# Shaping a nanobody against a bacterial nucleoside phosphorylase

The starting design was a 115-residue nanobody (VHH) that had no well-defined position on its target, the pyrimidine/purine nucleoside phosphorylase of Aliivibrio fischeri. All structures and binding effects described here were computed, not measured.

Target sequence: MLTVNSYFEDKVKSIGFEQNSNAISVGVMLPGNYTFGTAAAEKMSVITGALTIKRSTDADWVTFSSGEDFSVEGNSSFEVKVEIETAYLCEYL

Starting nanobody: QLQLVESGGGLVQAGGSMRLSCAASRNIGLSYMGWHRQAPGKQRELVAKIILGIPTYADSVKGRFTISRDNTKNTVYLQMNSLKVEDTAVYYCAALGRDYAQIYWGQGTQVTVSS

This is the structural model for those sequences.
């Protein structure tokens, strides 16, 4: 089953699905500044574009570009700055 | 603020069944809903979660408990079958909409399983 999600007044949209019993989503973020909450730990992969993020444990902002990934702790949040339309993969752990 | 209201708890005999409900106060496209429990003197533990419609269960409840979600009512359910005395705990609903920076918790509902 595909699950369609929209966040931040349609500025972020994703499609969720199951693969080998794992929850996964693929999405797109329009340019903007966002604060994302997490319940499960996540691995975020940038497909095209770039995400500049700051997790609660980060000392400063870090930019991840196409082909790069980063992890976020569960029960937490991270801030995201997006300058161009960016596609991503999110694996829920 | 998002509010979660649990219902359905109470006293039940071992081997019995009970269904818990958790209603969210707003329709926010919830990405995550789950049930946790805390027995006296123990840490709160995950019982079941549903992420993007995909359920996951703690080993101790697999085959006995079923989590389901009604997105039209922003409500998650926990069907508990074949209850055991060790299932006695306060059960807490948890939820996260992606647009919220934090997970939200209900006040909890007591489930007591008597032998």
């Amino acid at each position: 089953m595909l699950t369609v999600n929209s966040y931040f007044e349609d500025k972020v949209k994703s499609i969720g699905f199951e693969q080998n019993s794992n929850a996964i989503s693929v999405g797109v973020m329009l340019p903007g500044n966002y604060t994302f909450g997490t319940a499960a730990a996540e691995k975020m992969s940038v497909i095209t574009g770039a995400l500049t993020i700051k997790r609660s444990t980060d000392a400063d902002w870090v930019t991840f570009s196409s082909g790069e990934d980063f992890s976020v702790e569960g029960n937490s949040s991270f801030e995201v700055k997006v300058e161009i339309e960016t596609a991503y993969l999110c694996e829920y752990l | 603020q998002l509010q979660l209201v649990e219902s359905g708890g109470g006293l039940v005999q071992a081997g019995g069944s009970m269904r818990l409900s958790c209603a969210a106060s707003r329709n926010i496209g919830l990405s995550y809903m789950g049930w946790h429990r805390q027995a006296p003197g123990k840490q709160r533990e995950l019982v079941a979660k549903i992420i993007l419609g995909i359920p996951t269960y703690a080993d101790s409840v697999k085959g006995r408990f079923t989590i389901s979600r009604d997105n039209t009512k922003n409500t998650v359910y926990l069907q508990m079958n074949s209850l055991k005395v060790e299932d006695t705990a306060v059960y807490y609903c948890a939820a996260l909409g992606r647009d919220y920076a934090q997970i939200y918790w209900g006040q909890g509902t007591q489930v007591t399983v008597s032998s």

Residues are numbered sequentially along each chain, without an antibody numbering scheme, and belong to the nanobody unless marked as the target's. Each variant was made from the best design so far, called the parent.

1. The substitutions G29L in CDR1 and I51W and L52T in CDR2 were together predicted to be harmful. They added hydrophobic bulk at two positions and a small polar group at the third. Neither parent nor variant could be placed reliably, so contacts could not explain the result.

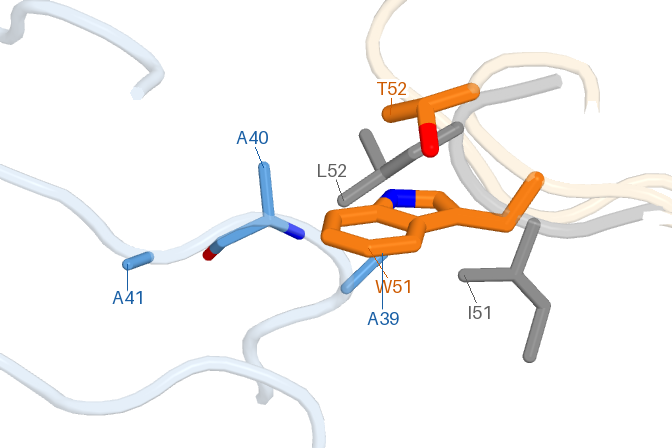
I51W and L52T near target A39, A40 and A41, with the parent laid onto the variant's pose, old side chains in gray, new ones in orange and target residues in blue. Here and below, any dashes link polar atoms that lie close in one sampled model; the description keeps to bonds found in a majority of the models.

2. With R98L and Y100T in CDR3, the nanobody was less likely to bind, by the model. The loop gave up a positive charge and an aromatic ring, but with the binding position still unsettled, neither loss could be tied to a contact.

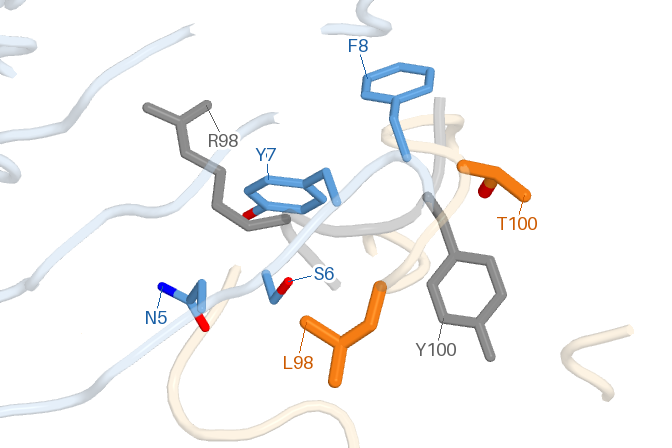
R98L and Y100T near target N5, S6, Y7 and F8, with the parent laid onto the variant's pose.

3. Y32D in CDR1 was expected to hurt. A short, charged side chain replaced a broad aromatic one, again with no dependable interface to interpret. The starting design remained the parent.

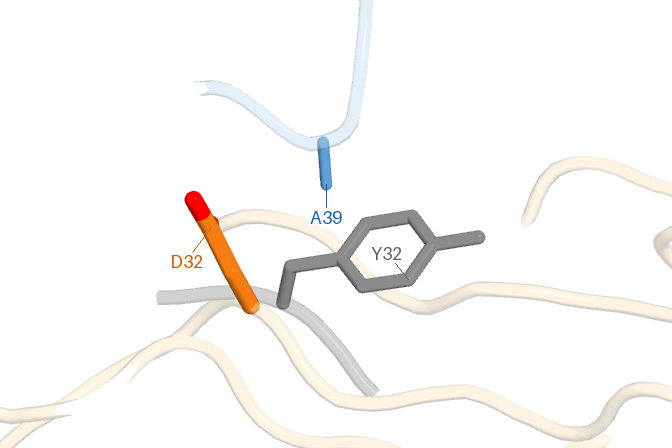
Y32D beside target A39.

4. I54V in CDR2 was predicted to be helpful. The nanobody now took a defined position, with V54 resting against target E18 and A23. Valine keeps the branching of isoleucine with one carbon fewer, which may have let the loop sit closer to this strand surface. The variant became the parent.

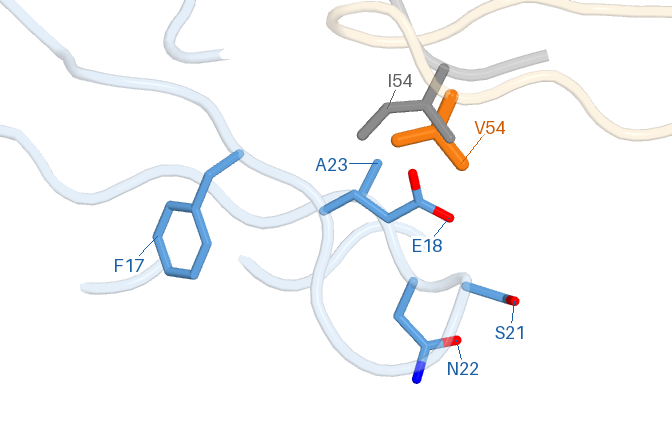
I54V among target F17, E18, S21, N22 and A23.

5. Combining G29I, S31V and L52I made binding more likely, by the model. G29 had only grazed target N5 and Y7, whereas I29 packed against target T3. Position 31 exchanged a faint contact with target Y7 for packing on target Y92. L52 had lain against target T3, G16 and Y92; I52 left the first, kept the other two and added target F17, A23 and I24. R98 also gained a hydrogen bond to the backbone of target G37. Branched hydrophobic side chains plausibly covered this face better, although their separate shares were unknown. All three were carried forward.

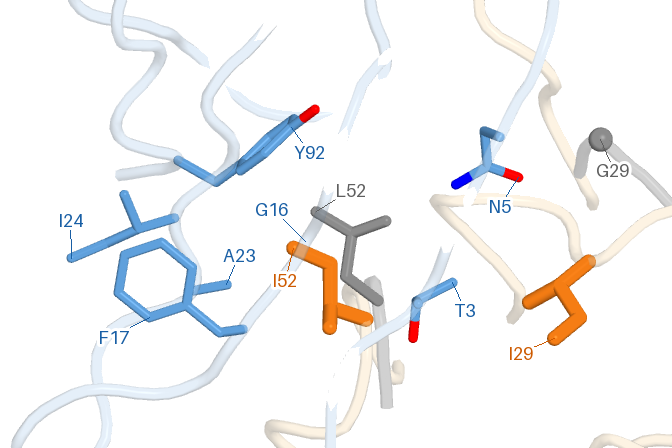
L52I and G29I with target T3, G16, F17, A23, I24 and Y92.

6. K49L, R98N and D99K were expected to hurt as a set. R98 had packed against target Y7 and F36, formed a salt bridge with target E42, and hydrogen-bonded to target Y92 and the G37 backbone. The shorter, neutral N98 merely brushed target S6 and Y7. Position 49 moved from a marginal contact with target L93 onto target A39 and A40, while position 99 traded packing on target Y7 and F8 for a backbone hydrogen bond with the latter. The nanobody shifted, drawing V31 off target Y92 and L96 off target G37 and T38. New packing by V31, Y100 and A101 apparently did not compensate.

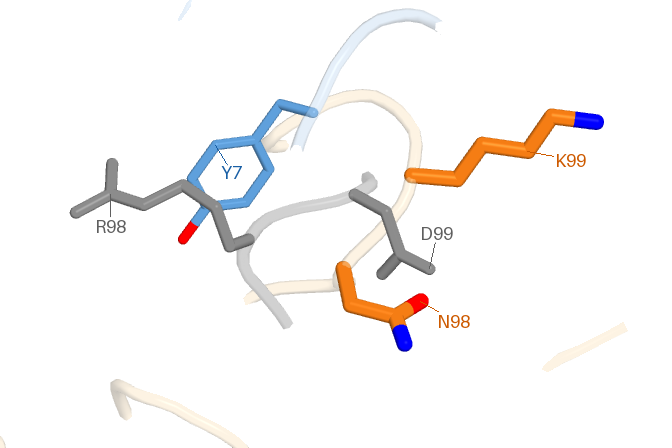
R98N and D99K near target Y7, with the parent laid onto the variant's pose.

7. The variant carrying V31S, L96S and A101T was much less likely to bind, by the model. In the parent, V31 had covered target Y92, L96 had lain along target G37, T38 and A39, and A101 had made only glancing contacts. The variant had no reliable placement. Turning two hydrophobic contacts into small polar ones was a plausible cause, though A101T could have contributed.

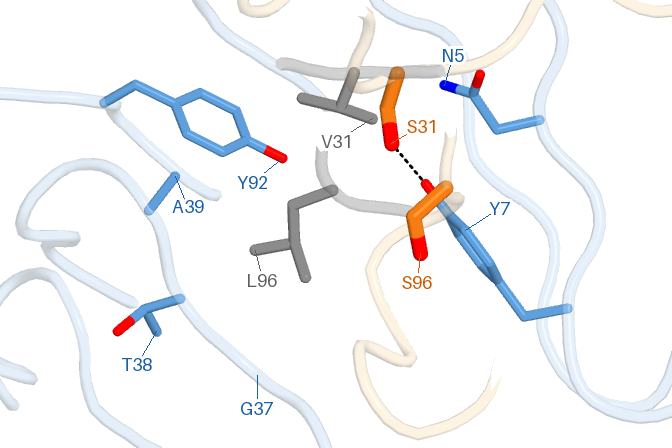
V31S and L96S with target N5, Y7, G37, T38, A39 and Y92.

8. I29L alone was predicted to be harmful. The side chain's packing moved from target T3 to target N5. Because the two residues are isomers, the result suggested that shape mattered here, with branching next to the backbone the better fit.

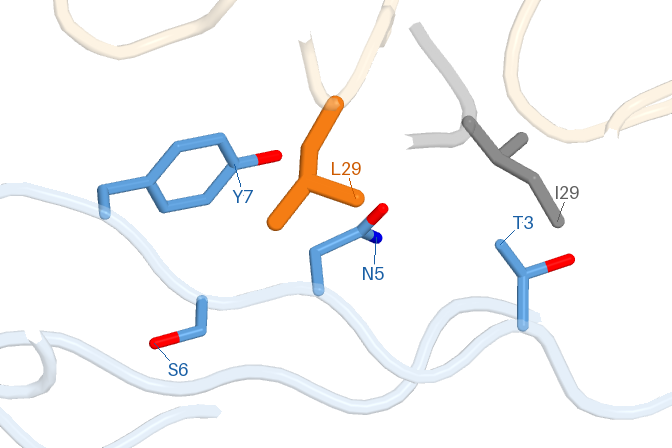
I29L beside target T3, N5, S6 and Y7.

9. L96F with A101S was expected to hurt. The phenyl ring reached the same target residues as leucine, G37, T38 and A39, so its bulk brought no new partners. S101 lost alanine's light contacts with target T35, G37, S76 and S77, and R98 lost its hydrogen bond to target G37. The pair may have disturbed the seating of CDR3.

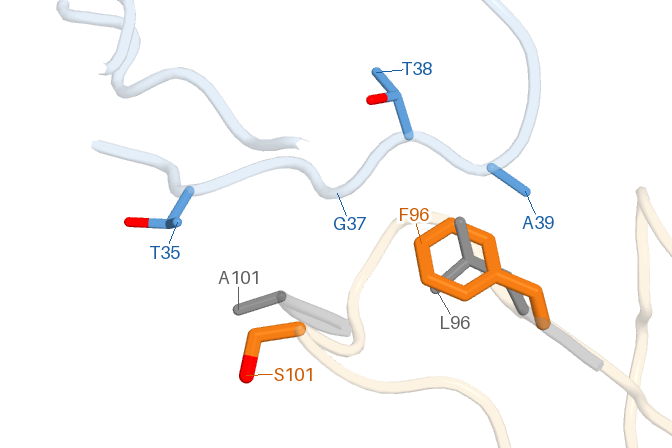
L96F and A101S with target T35, G37, T38 and A39.

10. By the model, Y32M and Q102S made binding less likely. Methionine still packed against target A39, and position 102 had no lasting contact before or after. I51 slipped from target A23 to target A40, and I29 picked up target N5. A flexible chain may have filled the space less well than the tyrosine ring, but this effect was not isolated.

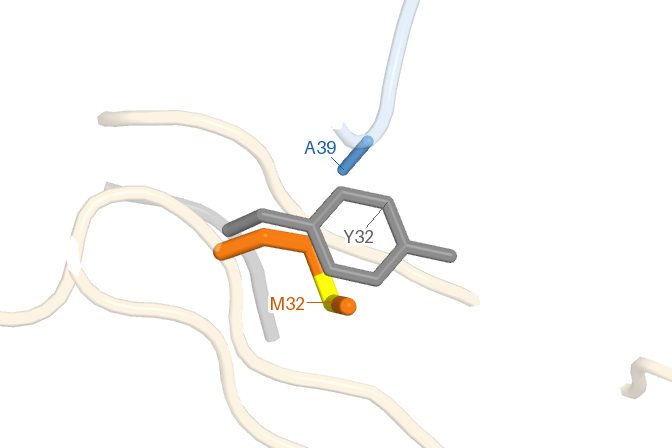
Y32M beside target A39.

11. L30F, G53A and L96F were jointly predicted to be harmful. Position 30 remained without a steady partner, position 53 still skimmed target E18, and F96 met the same residues as leucine. D99 even gained a hydrogen bond to the backbone of target F8. The contacts did not account for the outcome.

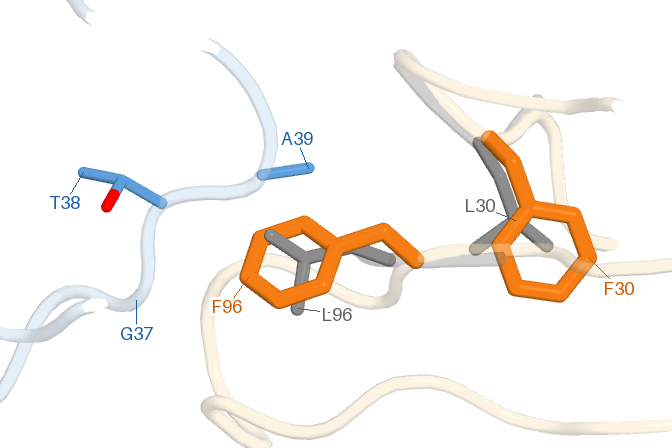
L96F and L30F, shown with target G37, T38 and A39.

12. V31W and R98K were expected to hurt greatly. The nanobody lost its defined position. Tryptophan may have been too large for valine's place against target Y92, and lysine, though still positive, cannot reproduce the spread of hydrogen bonds that arginine had made. Either or both could have been responsible.

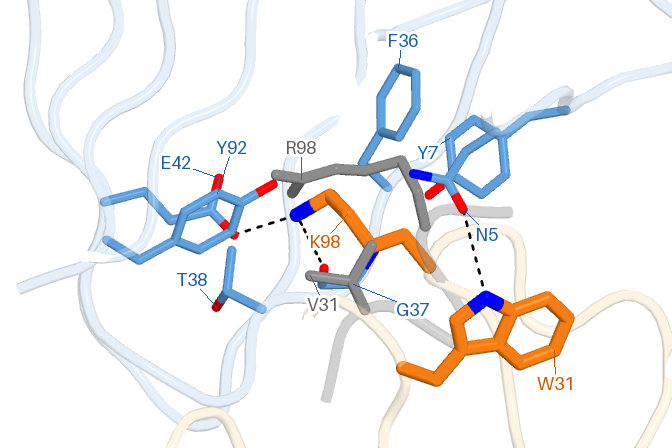
R98K and V31W with target Y7, F36, G37, E42 and Y92.

13. With Y32H, L96F and A101S, binding was less likely, by the model. H32 kept target A39 and added target Y92, F96 retained leucine's partners, and S101 and D99 gained hydrogen bonds to the target backbone at G37 and F8, respectively. These gains left the result unexplained. All three variants containing F96 had fallen behind their parent, which cast suspicion on that ring without isolating it.

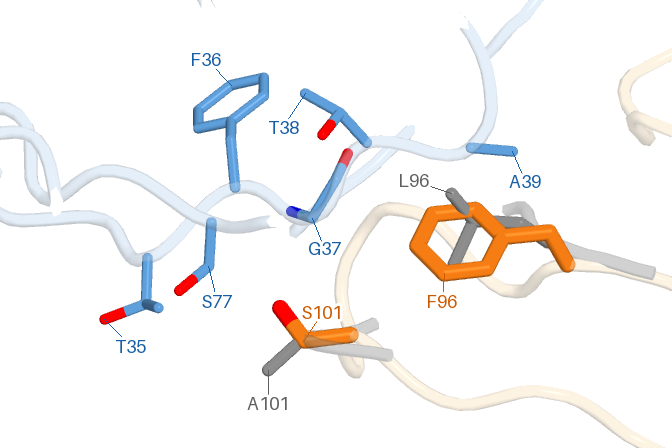
L96F and A101S with target T35, F36, G37, T38, A39 and S77.

14. I29L, R98G and I103V together were predicted to be very helpful. Glycine surrendered arginine's salt bridge, hydrogen bonds and aromatic packing, and only brushed target S6 and Y7. I52 also lost its packing on target Y92, as did L96 on target G37 and T38. In exchange, D99 paired backbone to backbone with target F8, K49 hydrogen-bonded to the backbone of target L93, and Y32 reached target A40. L29 kept target T3 while its backbone bonded to target N5, and V103, like isoleucine, rested on target A39. Since I29L alone had been unfavorable, the gain probably arose in CDR3, where glycine may have let the loop settle differently. This variant became the parent.

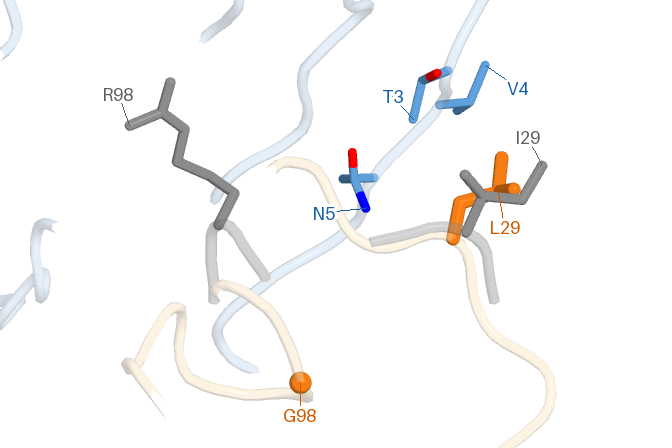
R98G and I29L, shown with target T3, V4 and N5, with the parent laid onto the variant's pose.

15. I51M, L96H and V103H left the nanobody far less likely to bind, by the model. I51 had packed against target A23 and Y92 and V103 against target A39, while L96 had lightly touched target G37 and E42. No dependable placement remained. Polar histidine rings may have suited the small residues of this patch poorly, and methionine lacks isoleucine's compact branching.

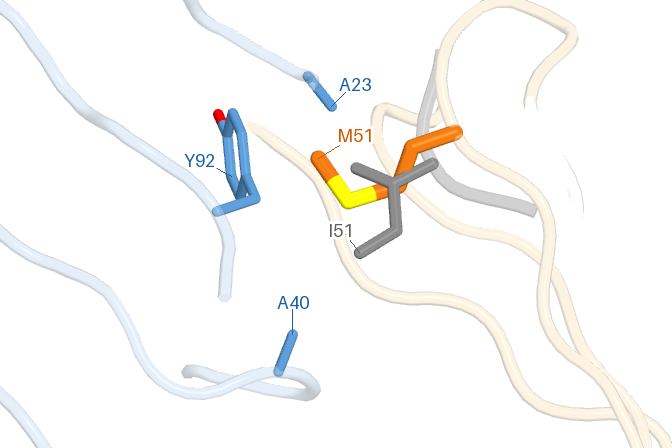
I51M near target A23, A40 and Y92, with the variant laid onto the parent's pose.

16. L29I with L30F was expected to help. Position 29 kept its packing on target T3 and its backbone hydrogen bond to target N5, and position 30 still had no steady partner, so the contacts offered no explanation. A preference for isoleucine would agree with variant 8, although an indirect effect of F30 was also possible. Both substitutions were carried forward.

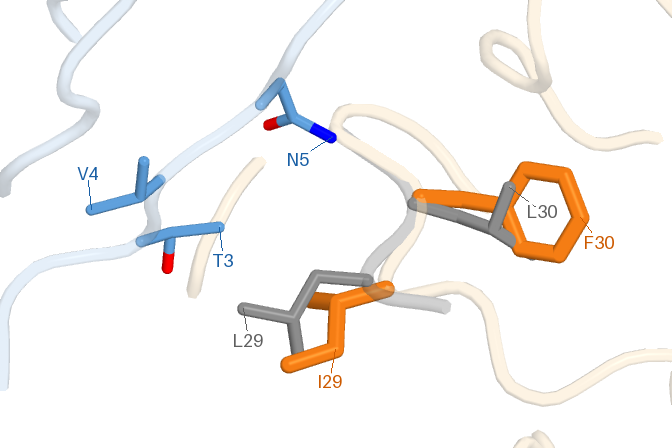
L29I and L30F near target T3, V4 and N5.

17. The reversion G98R was predicted to be very harmful. Arginine recovered its whole network with target Y7, F36, G37, E42 and Y92, and I52 and L96 regained packing. However, Y32 left target A40, K49 lost its hydrogen bond to target L93, and the G53 backbone lost one to target E18. This single substitution isolated the advantage of glycine over arginine. Despite its attractive local contacts, the long side chain probably held the rest of the nanobody away from a better fit.

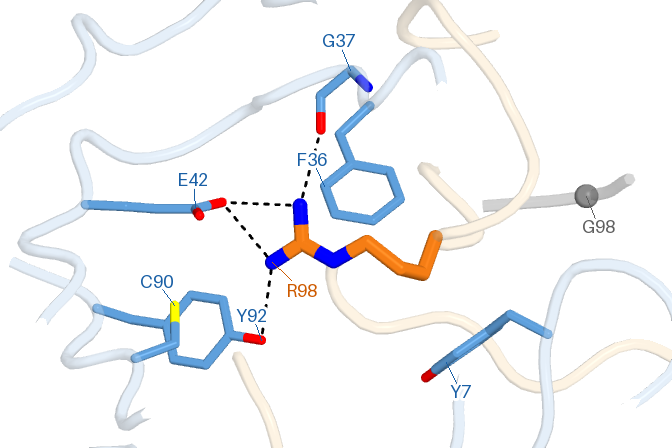
G98R among target Y7, F36, G37, E42 and Y92, with the parent laid onto the variant's pose.

18. Y32H on its own was expected to hurt severely. Tyrosine had packed against target A39 and A40, and with histidine the nanobody could no longer be placed with confidence. The smaller, more polar ring presumably covered the two methyl groups less well, in keeping with the setbacks seen with aspartate and methionine here.

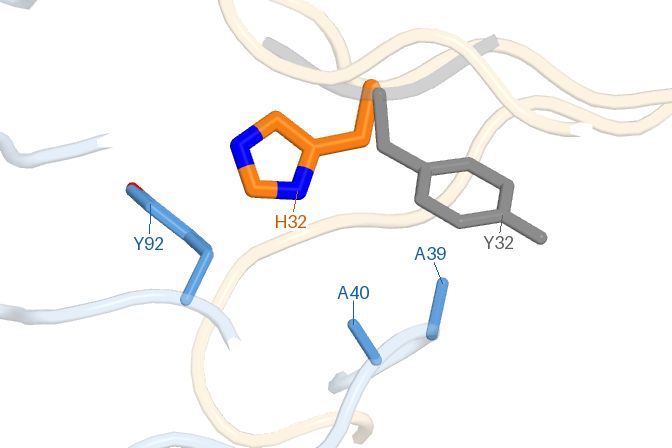
Y32H near target A39, A40 and Y92, with the variant laid onto the parent's pose.

19. G53R, D99L and Q102H made binding much less likely, by the model. R53 lost glycine's backbone hydrogen bond to target E18 and only skimmed target M1 and E18. H102 lost glutamine's hydrogen bond to the backbone of target T35 and just grazed target G37. L99 preserved the backbone pairing with target F8, so the two broken bonds were the likelier cause, though removing the aspartate's charge may also have mattered.

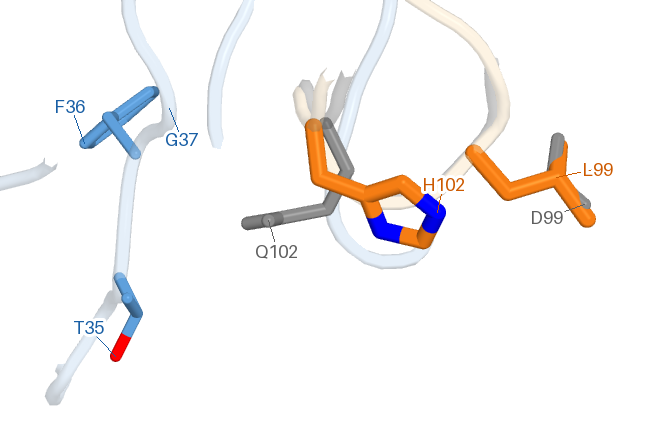
D99L and Q102H, shown with target T35, F36 and G37.

The best design overall was variant 16, which carried G29I, L30F, S31V, L52I, I54V, R98G and I103V. It had a confidently predicted interface and was far more likely to bind than the starting design, by the model.

Final nanobody: QLQLVESGGGLVQAGGSMRLSCAASRNIIFVYMGWHRQAPGKQRELVAKIIIGVPTYADSVKGRFTISRDNTKNTVYLQMNSLKVEDTAVYYCAALGGDYAQVYWGQGTQVTVSS

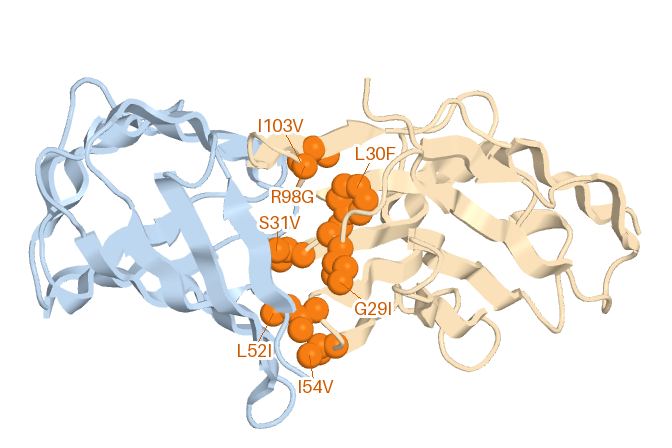
The final complex, with the target in pale blue, the nanobody in pale orange and side chains that differ from the start as orange spheres.

Against this target, the predictions favored compact, branched hydrophobic side chains in CDR1 and CDR2: I29 on target T3, V31 on target Y92, I51 on target A23 and Y92, I52 on target G16, F17 and A23, and V54 on target E18, S21 and A23. They favored tyrosine at position 32 over target A39 and A40, with aliphatic L96 and V103 along target G37 to A39. Y100 packed on target F8, and A101 on target Y7 and F36.

The favored hydrogen bonds all involved backbone on at least one side, joining I29 to target N5, K49 to target L93, G53 to target E18, D99 to target F8, A101 to target G37 and Q102 to target T35. Position 98 did best as glycine, despite making almost no contact itself. The predictions argued most clearly against arginine there and against replacing Y32. On the weaker evidence of combined substitutions, they also discouraged bulky residues at positions 31, 53 and 96, and polar ones at 31, 96 and 103.